User: The target is a transposase putative helix-turn-helix domain-containing protein from Cyanophyceae, and the binder is a nanobody.

Target sequence: MQSIKTKLKVNNYQKTILAKHAGVARHAYNWGLATCIKEYEETKKRPSAITLHKRLVAEVKSVNPWYYEVSKCAPQQALRDLERAFKNFLTIPSRGFPKFKKKVEKTIFI

Starting design: EVQLVESGGGLVQPGGSLRLSCAASGFNIKFFFTYWVRQAPGKGLEWVSEISMYSGKKKYPDSVKGRFTISRDNAKNTLYLQMNSLRPEDTAVYYCAKDKFGGDDPEPLYRGQGTLVTVSS

Co-folded model of the target and the binder:
Amino acid sequence: MQSIKTKLKVNNYQKTILAKHAGVARHAYNWGLATCIKEYEETKKRPSAITLHKRLVAEVKSVNPWYYEVSKCAPQQALRDLERAFKNFLTIPSRGFPKFKKKVEKTIFI
Amino acid sequence: EVQLVESGGGLVQPGGSLRLSCAASGFNIKFFFTYWVRQAPGKGLEWVSEISMYSGKKKYPDSVKGRFTISRDNAKNTLYLQMNSLRPEDTAVYYCAKDKFGGDDPEPLYRGQGTLVTVSS
Repeated sequence: MQSIKTKLKVNNYQKTILAKHAGVARHAYNWGLATCIKEYEETKKRPSAITLHKRLVAEVKSVNPWYYEVSKCAPQQALRDLERAFKNFLTIPSRGFPKFKKKVEKTIFI
Repeated sequence: EVQLVESGGGLVQPGGSLRLSCAASGFNIKFFFTYWVRQAPGKGLEWVSEISMYSGKKKYPDSVKGRFTISRDNAKNTLYLQMNSLRPEDTAVYYCAKDKFGGDDPEPLYRGQGTLVTVSS
């Protein structure tokens, strides 16, 4: 009885933590993309991943406390993924402009 | 490969109108600032108009404001310059140009071969 409840609680806890990490990563990526578009419109320059991360900490994490419910690597990696997407767009002819990420209703573990 | 091909230049009398076209290939015009620049004989390049990415905000120097209109057709990947009330001082080779998205370094603008506009009576 107790081990069954504990196992079910751990499984639900794992699903919740993975969903929170995915949500933070998606939010950070989409915020980063919107920020790059806006900065390019205003200054003709794209901020680096390092600059975006400093701004994310100052402007986004400070007002979104649910960011602190996940590993700090999740938003950092999301911004590195965005930088790679821009580099691919600019250097690989078949790669398009980075797209905003949509919420995925099924999580696929790799 | 990035290519920009200007067309629509020619000889026109003062007060006349011309529409220039710039066919772009190798990139999506929607995602970059794009420009018209011109070079009059014996002079340097002069910025003539600008259209921003997504929002399509347009800018002009005072020398052409009210007479020139930049536009684009994203479906045709083509930039346009409508030139009205042309003056002899508008005589130049006109180039379309593309900015480089991501500019932590100064980069030369990509530009085409140009199209000649001659305004003369």

How does this design sit on the target?

Expert: All three binding loops take part. In CDR1, F31 and F32 cover a hydrophobic patch formed by target F89, L90 and F97, while F33 lies against target Y40, E41 and K44. CDR2 hydrogen-bonds to target E41 and forms a salt bridge with target K44. From CDR3, D99 and F101 meet target Y40.

The structures and binding effects here are model predictions, not experimental findings. Numbering is sequential along each chain, with no antibody scheme.

User: Take S55→N + D99→Y + F101→I. Binder S55 hydrogen-bonds to target E41 and D99 to target Y40, while F101 touches target Y40, R46, F86 and F97. Say whether this hurts or helps binding.

Expert: It is predicted to hurt, and no reliable pose emerges. Lost hydrogen bonds or the missing ring could be responsible. The starting design remains the current lead.

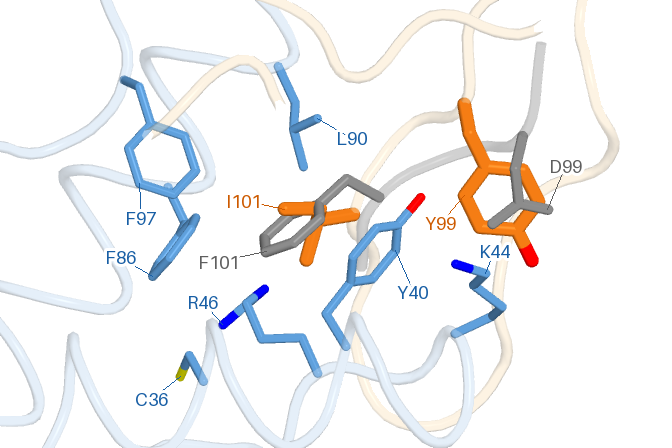
F101→I and D99→Y near target Y40, R46 and F86, with old side chains gray, new ones orange and target residues blue. Each close-up shows one of several predicted models, with close polar atoms joined by dashes; only those that persist from model to model count as bonds in the text.

User: Does F33→Y + F101→M + G103→E weaken binding? Both phenylalanines lie against target Y40, and G103 in CDR3 grazes target K44 and K45.

Expert: No, predicted binding strengthens, making this the current lead. Y33 keeps the ring's contacts and adds a hydrogen bond to the target E41 backbone. M101 fits against target Y40, R46, F86 and L90. E103 reaches target S48 and forms a salt bridge with target R46, though it also nears the like-charged target E83. The new polar contacts may help, but no single edit can be credited.

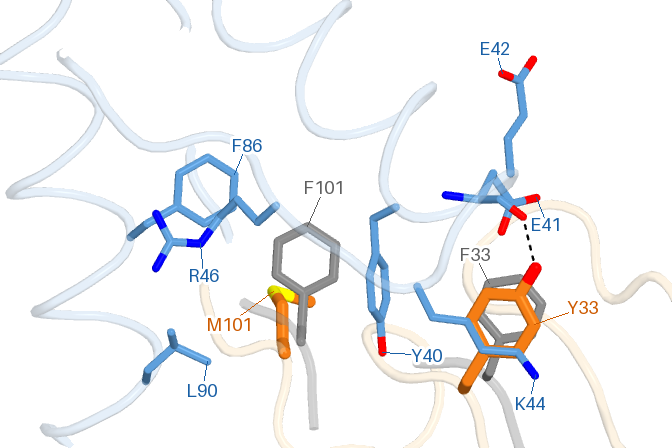
F101→M and F33→Y beside target Y40, E41, R46 and F86.

User: Binder M101 now sits among target Y40, R46, F86 and L90. Is M101→Y expected to keep, gain or lose binding?

Expert: It is expected to lose a great deal, with no dependable pose. Phenylalanine fits here in the starting design, so the trouble may be tyrosine's added hydroxyl in a largely nonpolar site.

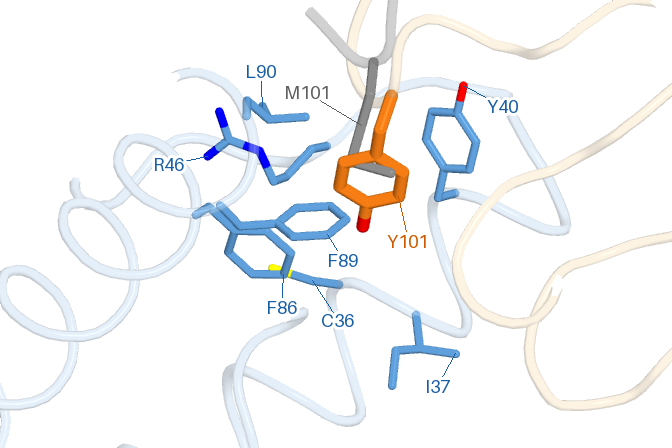
M101→Y among target Y40, R46, F86 and L90.

User: Consider F32→I + Y33→R + S55→T + G102→S. F32 touches target F89 and L90, Y33 and S55 bond to target E41, and G102 in CDR3 brushes target K45 and R46. Does this candidate bind more tightly or more loosely than the current lead?

Expert: Far more loosely in the prediction, which cannot place it with confidence. Removing two neighboring CDR1 rings is a plausible cause, though the other edits may contribute.

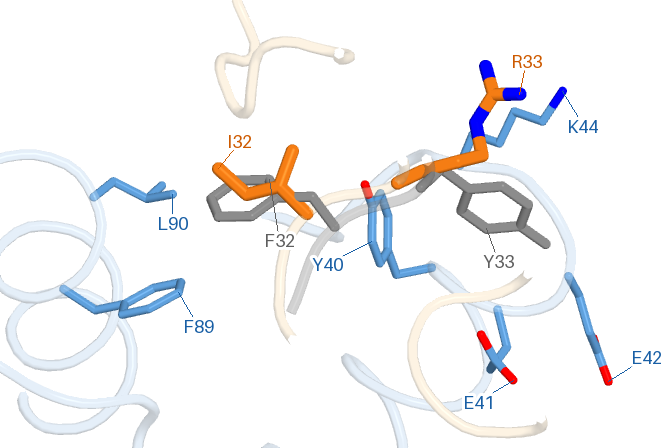
Y33→R and F32→I, laid onto the earlier design's pose, near target Y40, E41, F89 and L90.

User: Say whether F32→Y alone, at the ring resting on target F89 and L90, hurts or helps.

Expert: It hurts predicted binding badly and leaves no convincing pose. Only a hydroxyl is added, which suggests that this greasy surface has no room or no hydrogen-bond partner for it.

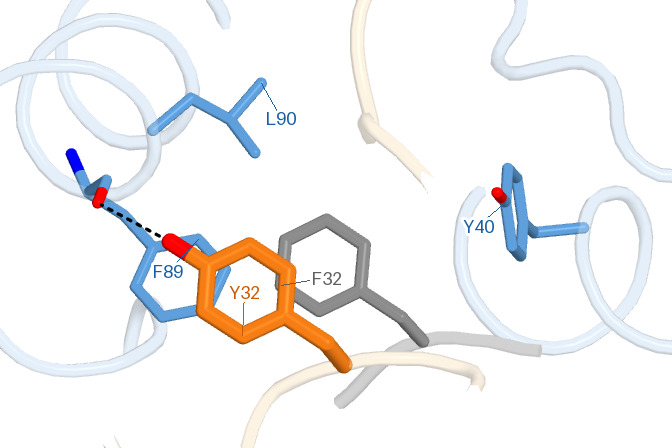
F32→Y beside target Y40, F89 and L90.

User: Does F31→I + S52→H + Y54→I weaken binding? F31 touches target F89 and F97. In CDR2, S52 hydrogen-bonds to target E41 and Y54 leans on target I37.

Expert: Yes, modelled binding falls sharply, and the placement is uncertain. Histidine may be too bulky for serine's spot, and isoleucine may cover the target's aromatic patch poorly.

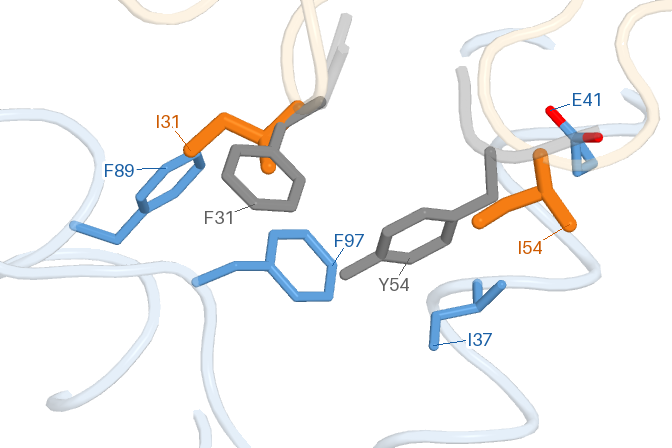
F31→I and Y54→I, laid onto the earlier design's pose, near target I37, E41, F89 and F97.

User: Y54→R changes only that CDR2 residue on target I37. Should it keep, gain or lose binding?

Expert: It is predicted to gain, and it becomes the current lead. R54 still touches target I37, and its backbone hydrogen-bonds to target E41. Arginine's long stem probably preserves the packing, while its positive charge may suit the nearby glutamate.

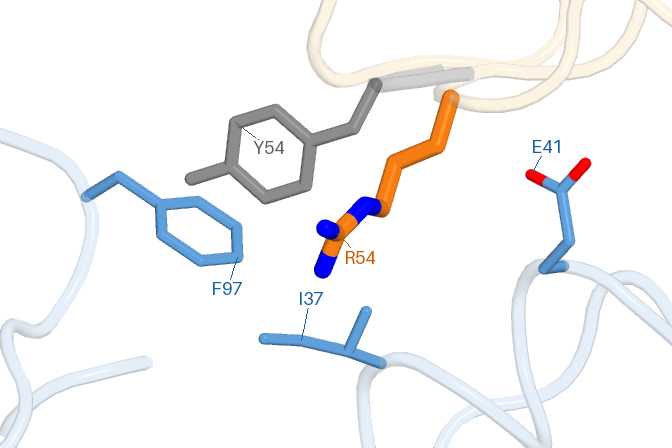
Y54→R beside target I37, E41 and F97.

User: Is binding tighter or looser with F32→V + E50→L + D99→K + E103→K? F32 covers target F89 and L90, E50 in CDR2 pairs with target K44, D99 bonds to target Y40, and E103 touches target R46 and S48.

Expert: Much looser, as computed, with no trustworthy pose. Removing three acids and adding two lysines probably clashes with the positive charge of target K44, K45 and R46. Shrinking F32 may also cost packing.

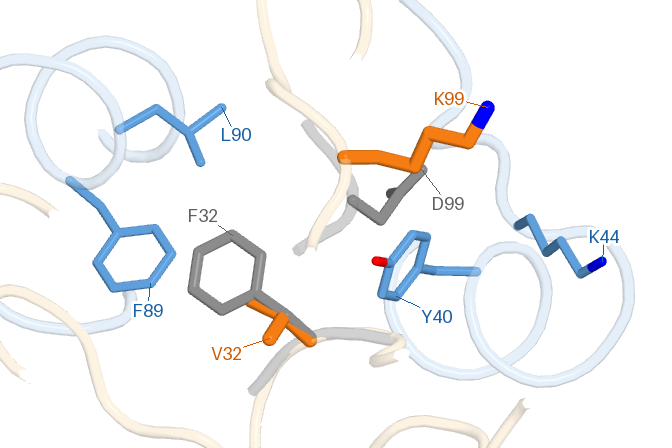
D99→K and F32→V, laid onto the earlier design's pose, near target Y40, K44, F89 and L90.

User: M101→L replaces the methionine contacting target Y40, R46, F86 and L90. Say whether it hurts or helps.

Expert: It hurts, according to the prediction. L101 keeps target Y40, F86 and L90 but trades R46 for F89, and binder E103 shifts from target S48 to L90. Branched leucine may seat CDR3 differently from flexible methionine.

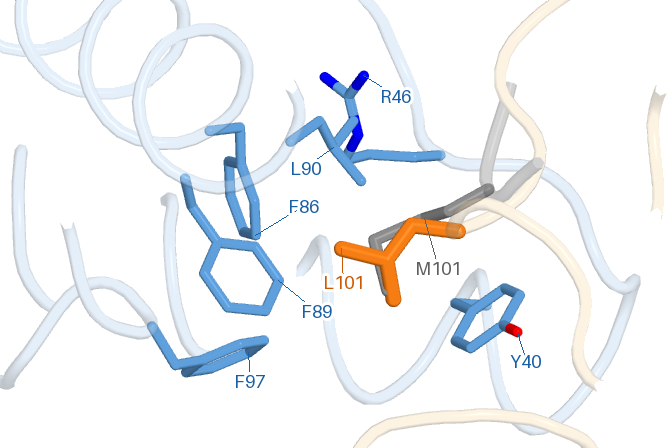
M101→L among target Y40, R46, F86, F89 and L90.

User: Does F32→M + Y33→R + S55→N + K100→D weaken binding? F32 meets target F89 and L90, Y33 and S55 hold target E41, and K100 in CDR3 skims target L90.

Expert: Yes, a large loss is predicted, without a settled pose. The two CDR1 rings are again removed, a likely cause that these combined edits cannot establish.

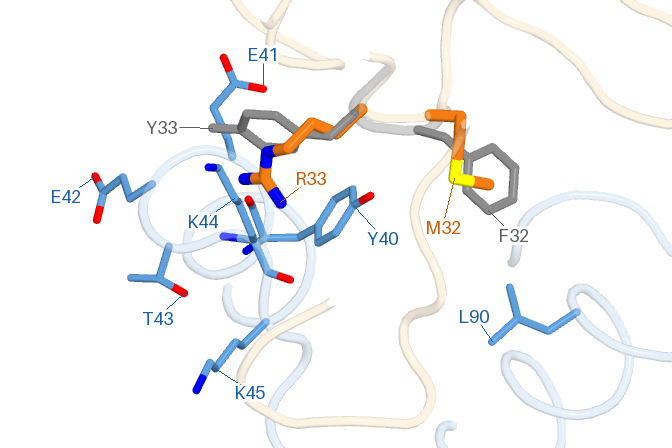
Y33→R and F32→M, laid onto the earlier design's pose, near target Y40, E41, K44 and L90.

User: M101→D puts an acid where methionine touches target R46, Y40, F86 and L90. Is it likely to keep, gain or lose binding?

Expert: It is expected to lose heavily, and no clear pose is found. Burying a short, charged side chain among hydrophobic residues probably costs more than attraction to target R46 could repay.

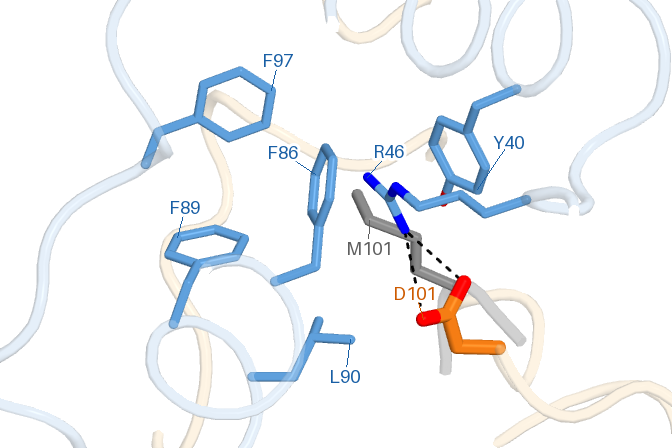
M101→D among target Y40, R46, F86 and L90.

User: Take Y33→L + R54→Y + S55→R + G102→L. The first three residues hydrogen-bond to target E41, and G102 now bonds backbone to backbone with target R46. Is this tighter or looser than the current lead?

Expert: Predicted binding is far looser, and the contacts cannot be read reliably. The edits may disrupt the bonds around target E41, and leucine may not allow the backbone shape that glycine adopts.

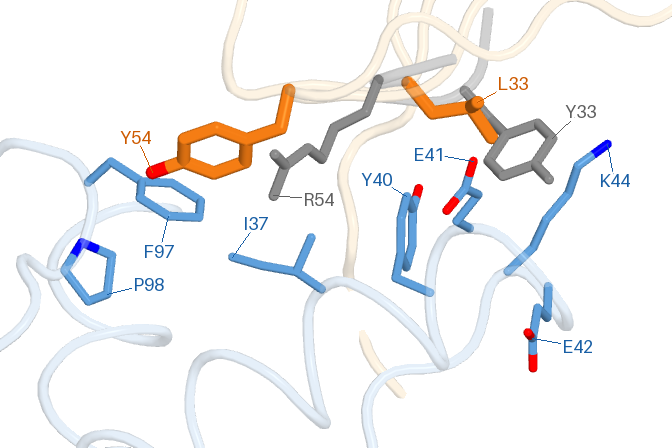
Y33→L and R54→Y near target I37, Y40, E41 and K44.

User: Say whether N28→P + F31→Y + M53→F + P108→Y hurts or helps. F31 lies on target F89 and F97, and M53 in CDR2 contacts target Y40 and E41. N28 in CDR1 and P108 in CDR3 make no lasting contact.

Expert: It helps in the prediction and becomes the current lead. P28 reaches target F89, Y31 keeps both aromatic partners, and F53 spans target I37, Y40, E41 and F97. Y108 still has no stable contact. In CDR3, M101 gains a backbone hydrogen bond to target R46, and E103 touches target P47 and bonds to target S48. Broader packing may explain the gain, though no edit is isolated.

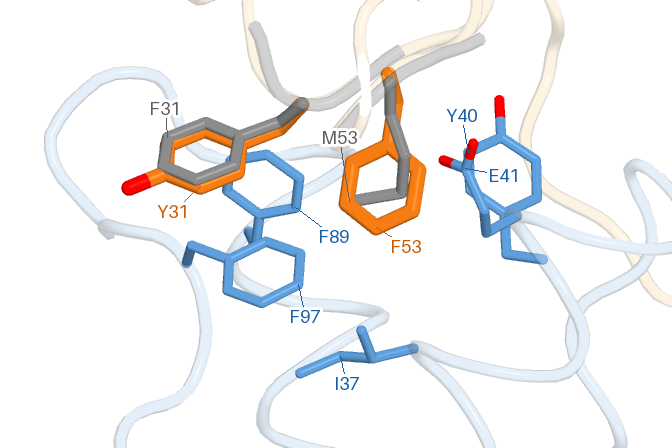
M53→F and F31→Y beside target I37, Y40, F89 and F97.

User: Binder K100 only grazes target L90. Does K100→I weaken binding?

Expert: Yes, it is predicted to. I100 grazes the same residue, so direct contact does not explain the loss. Binder M101 loses its backbone bond to target R46, and E103 loses target P47 and its bond to the target S48 backbone, suggesting a shifted loop.

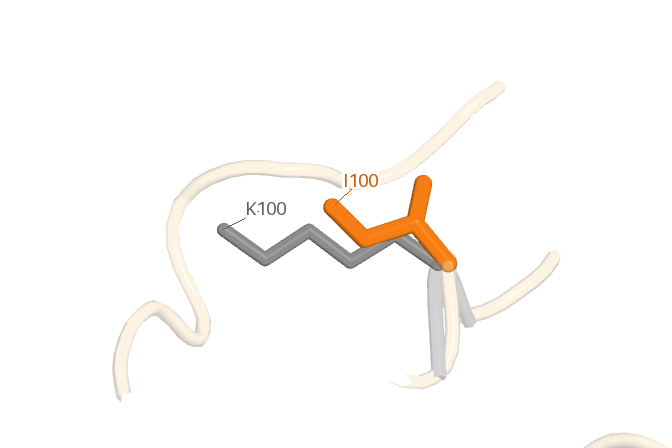
K100→I, with no target residue close enough to be drawn.

User: Binder E50 forms a salt bridge with target K44. Should E50→W keep, gain or lose binding?

Expert: A large loss is expected. W50 rests against target K44 but cannot balance its charge, which is the likely cause. CDR3 also rearranges: M101 and G102 lose their backbone bonds to target R46, and E103 and D104 engage it instead.

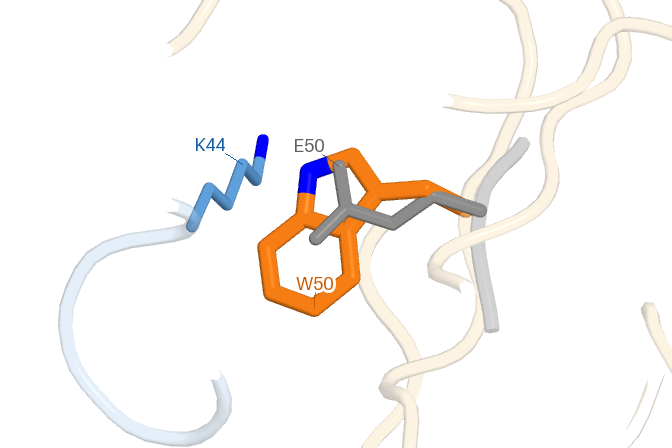
E50→W beside target K44.

User: In the current lead, M101 contacts target Y40, R46, F86 and L90, with a backbone bond to R46. Does M101→Y bind more tightly or more loosely in this setting?

Expert: Far more loosely, as modelled. Y101 touches the same residues plus target F97, but the backbone bond disappears, and binder E103 loses its packing with target P47 and its bonds to target S48. The larger side chain may push the loop out of position.

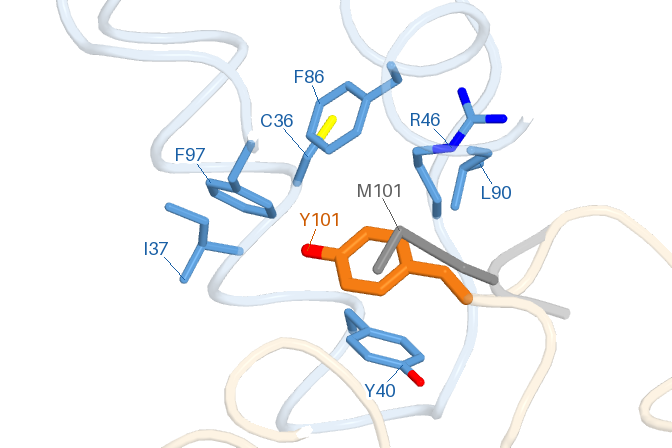
M101→Y among target Y40, R46, F86, L90 and F97.

User: Say whether Y31→M + F32→M + Y33→V + D105→W hurts or helps. The three rings cover target F89, L90, F97, Y40, E41 and K44, and D105 in CDR3 forms a salt bridge with target K45.

Expert: It severely hurts predicted binding, leaving no credible pose. Losing the aromatic surface, the charge pair or both could account for it.

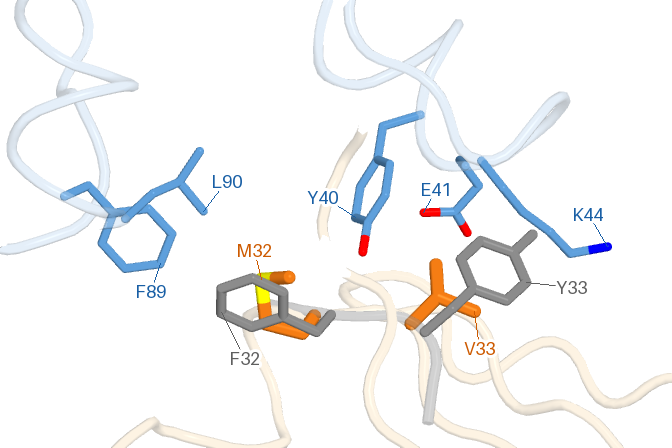
Y33→V and F32→M near target Y40, E41, F89 and L90.

User: Binder Y35, at the end of CDR1, just brushes target K44. Does Y35→L weaken binding?

Expert: Yes, computed binding drops steeply. L35 has no lasting target contact. Binder G102 loses its bond to target R46, which E103 and D104 now engage, and E103 lets go of target P47 and the S48 backbone. Y35 may therefore support the shape of CDR3.

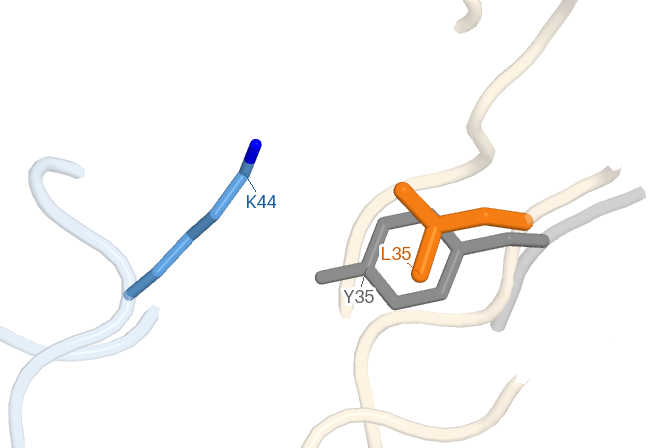
Y35→L near target K44.

User: Which design is best overall?

Expert: The current lead, which carries N28→P + F31→Y + F33→Y + M53→F + Y54→R + F101→M + G103→E + P108→Y. It is predicted to bind far better than the starting design, with moderate confidence in the modelled interface.

Final design: EVQLVESGGGLVQPGGSLRLSCAASGFPIKYFYTYWVRQAPGKGLEWVSEISFRSGKKKYPDSVKGRFTISRDNAKNTLYLQMNSLRPEDTAVYYCAKDKMGEDDPEYLYRGQGTLVTVSS

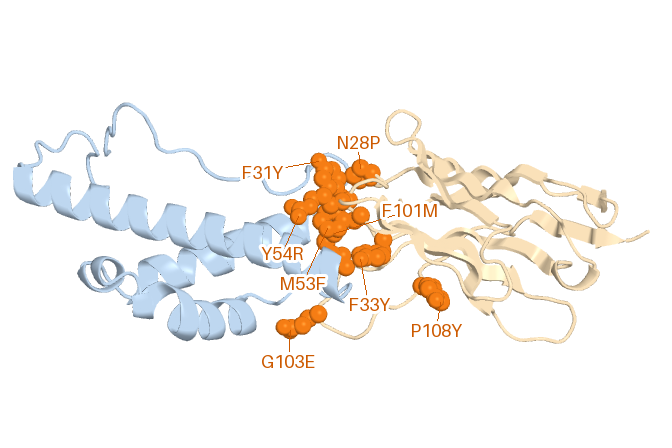
The whole final complex, with the target pale blue, the binder pale orange and side chains that differ from the start as orange spheres.

User: What does this target want from a binder?

Expert: The predictions favor aromatic rings at binder positions 31, 32, 33 and 53, spread over target I37, Y40, F89, L90 and F97, although most of that evidence comes from combined edits. Single edits favor phenylalanine over tyrosine at 32, arginine over tyrosine at 54, and methionine over leucine, tyrosine or aspartate at 101.

Around this core, they favor small hydrogen-bonding residues, S52 and S55, facing target E41, and the acids E50 and D105 facing target K44 and K45. CDR3 is held by D99 bonding to target Y40, the M101 and G102 backbone to target R46, and E103 to target S48 and T51.

They disfavor polar groups at binder positions 32 and 101, stripping the CDR1 rings, and removing acids opposite the target's basic loop. They also favor keeping binder Y35 and K100, which hardly touch the target but appear to hold CDR3 in position.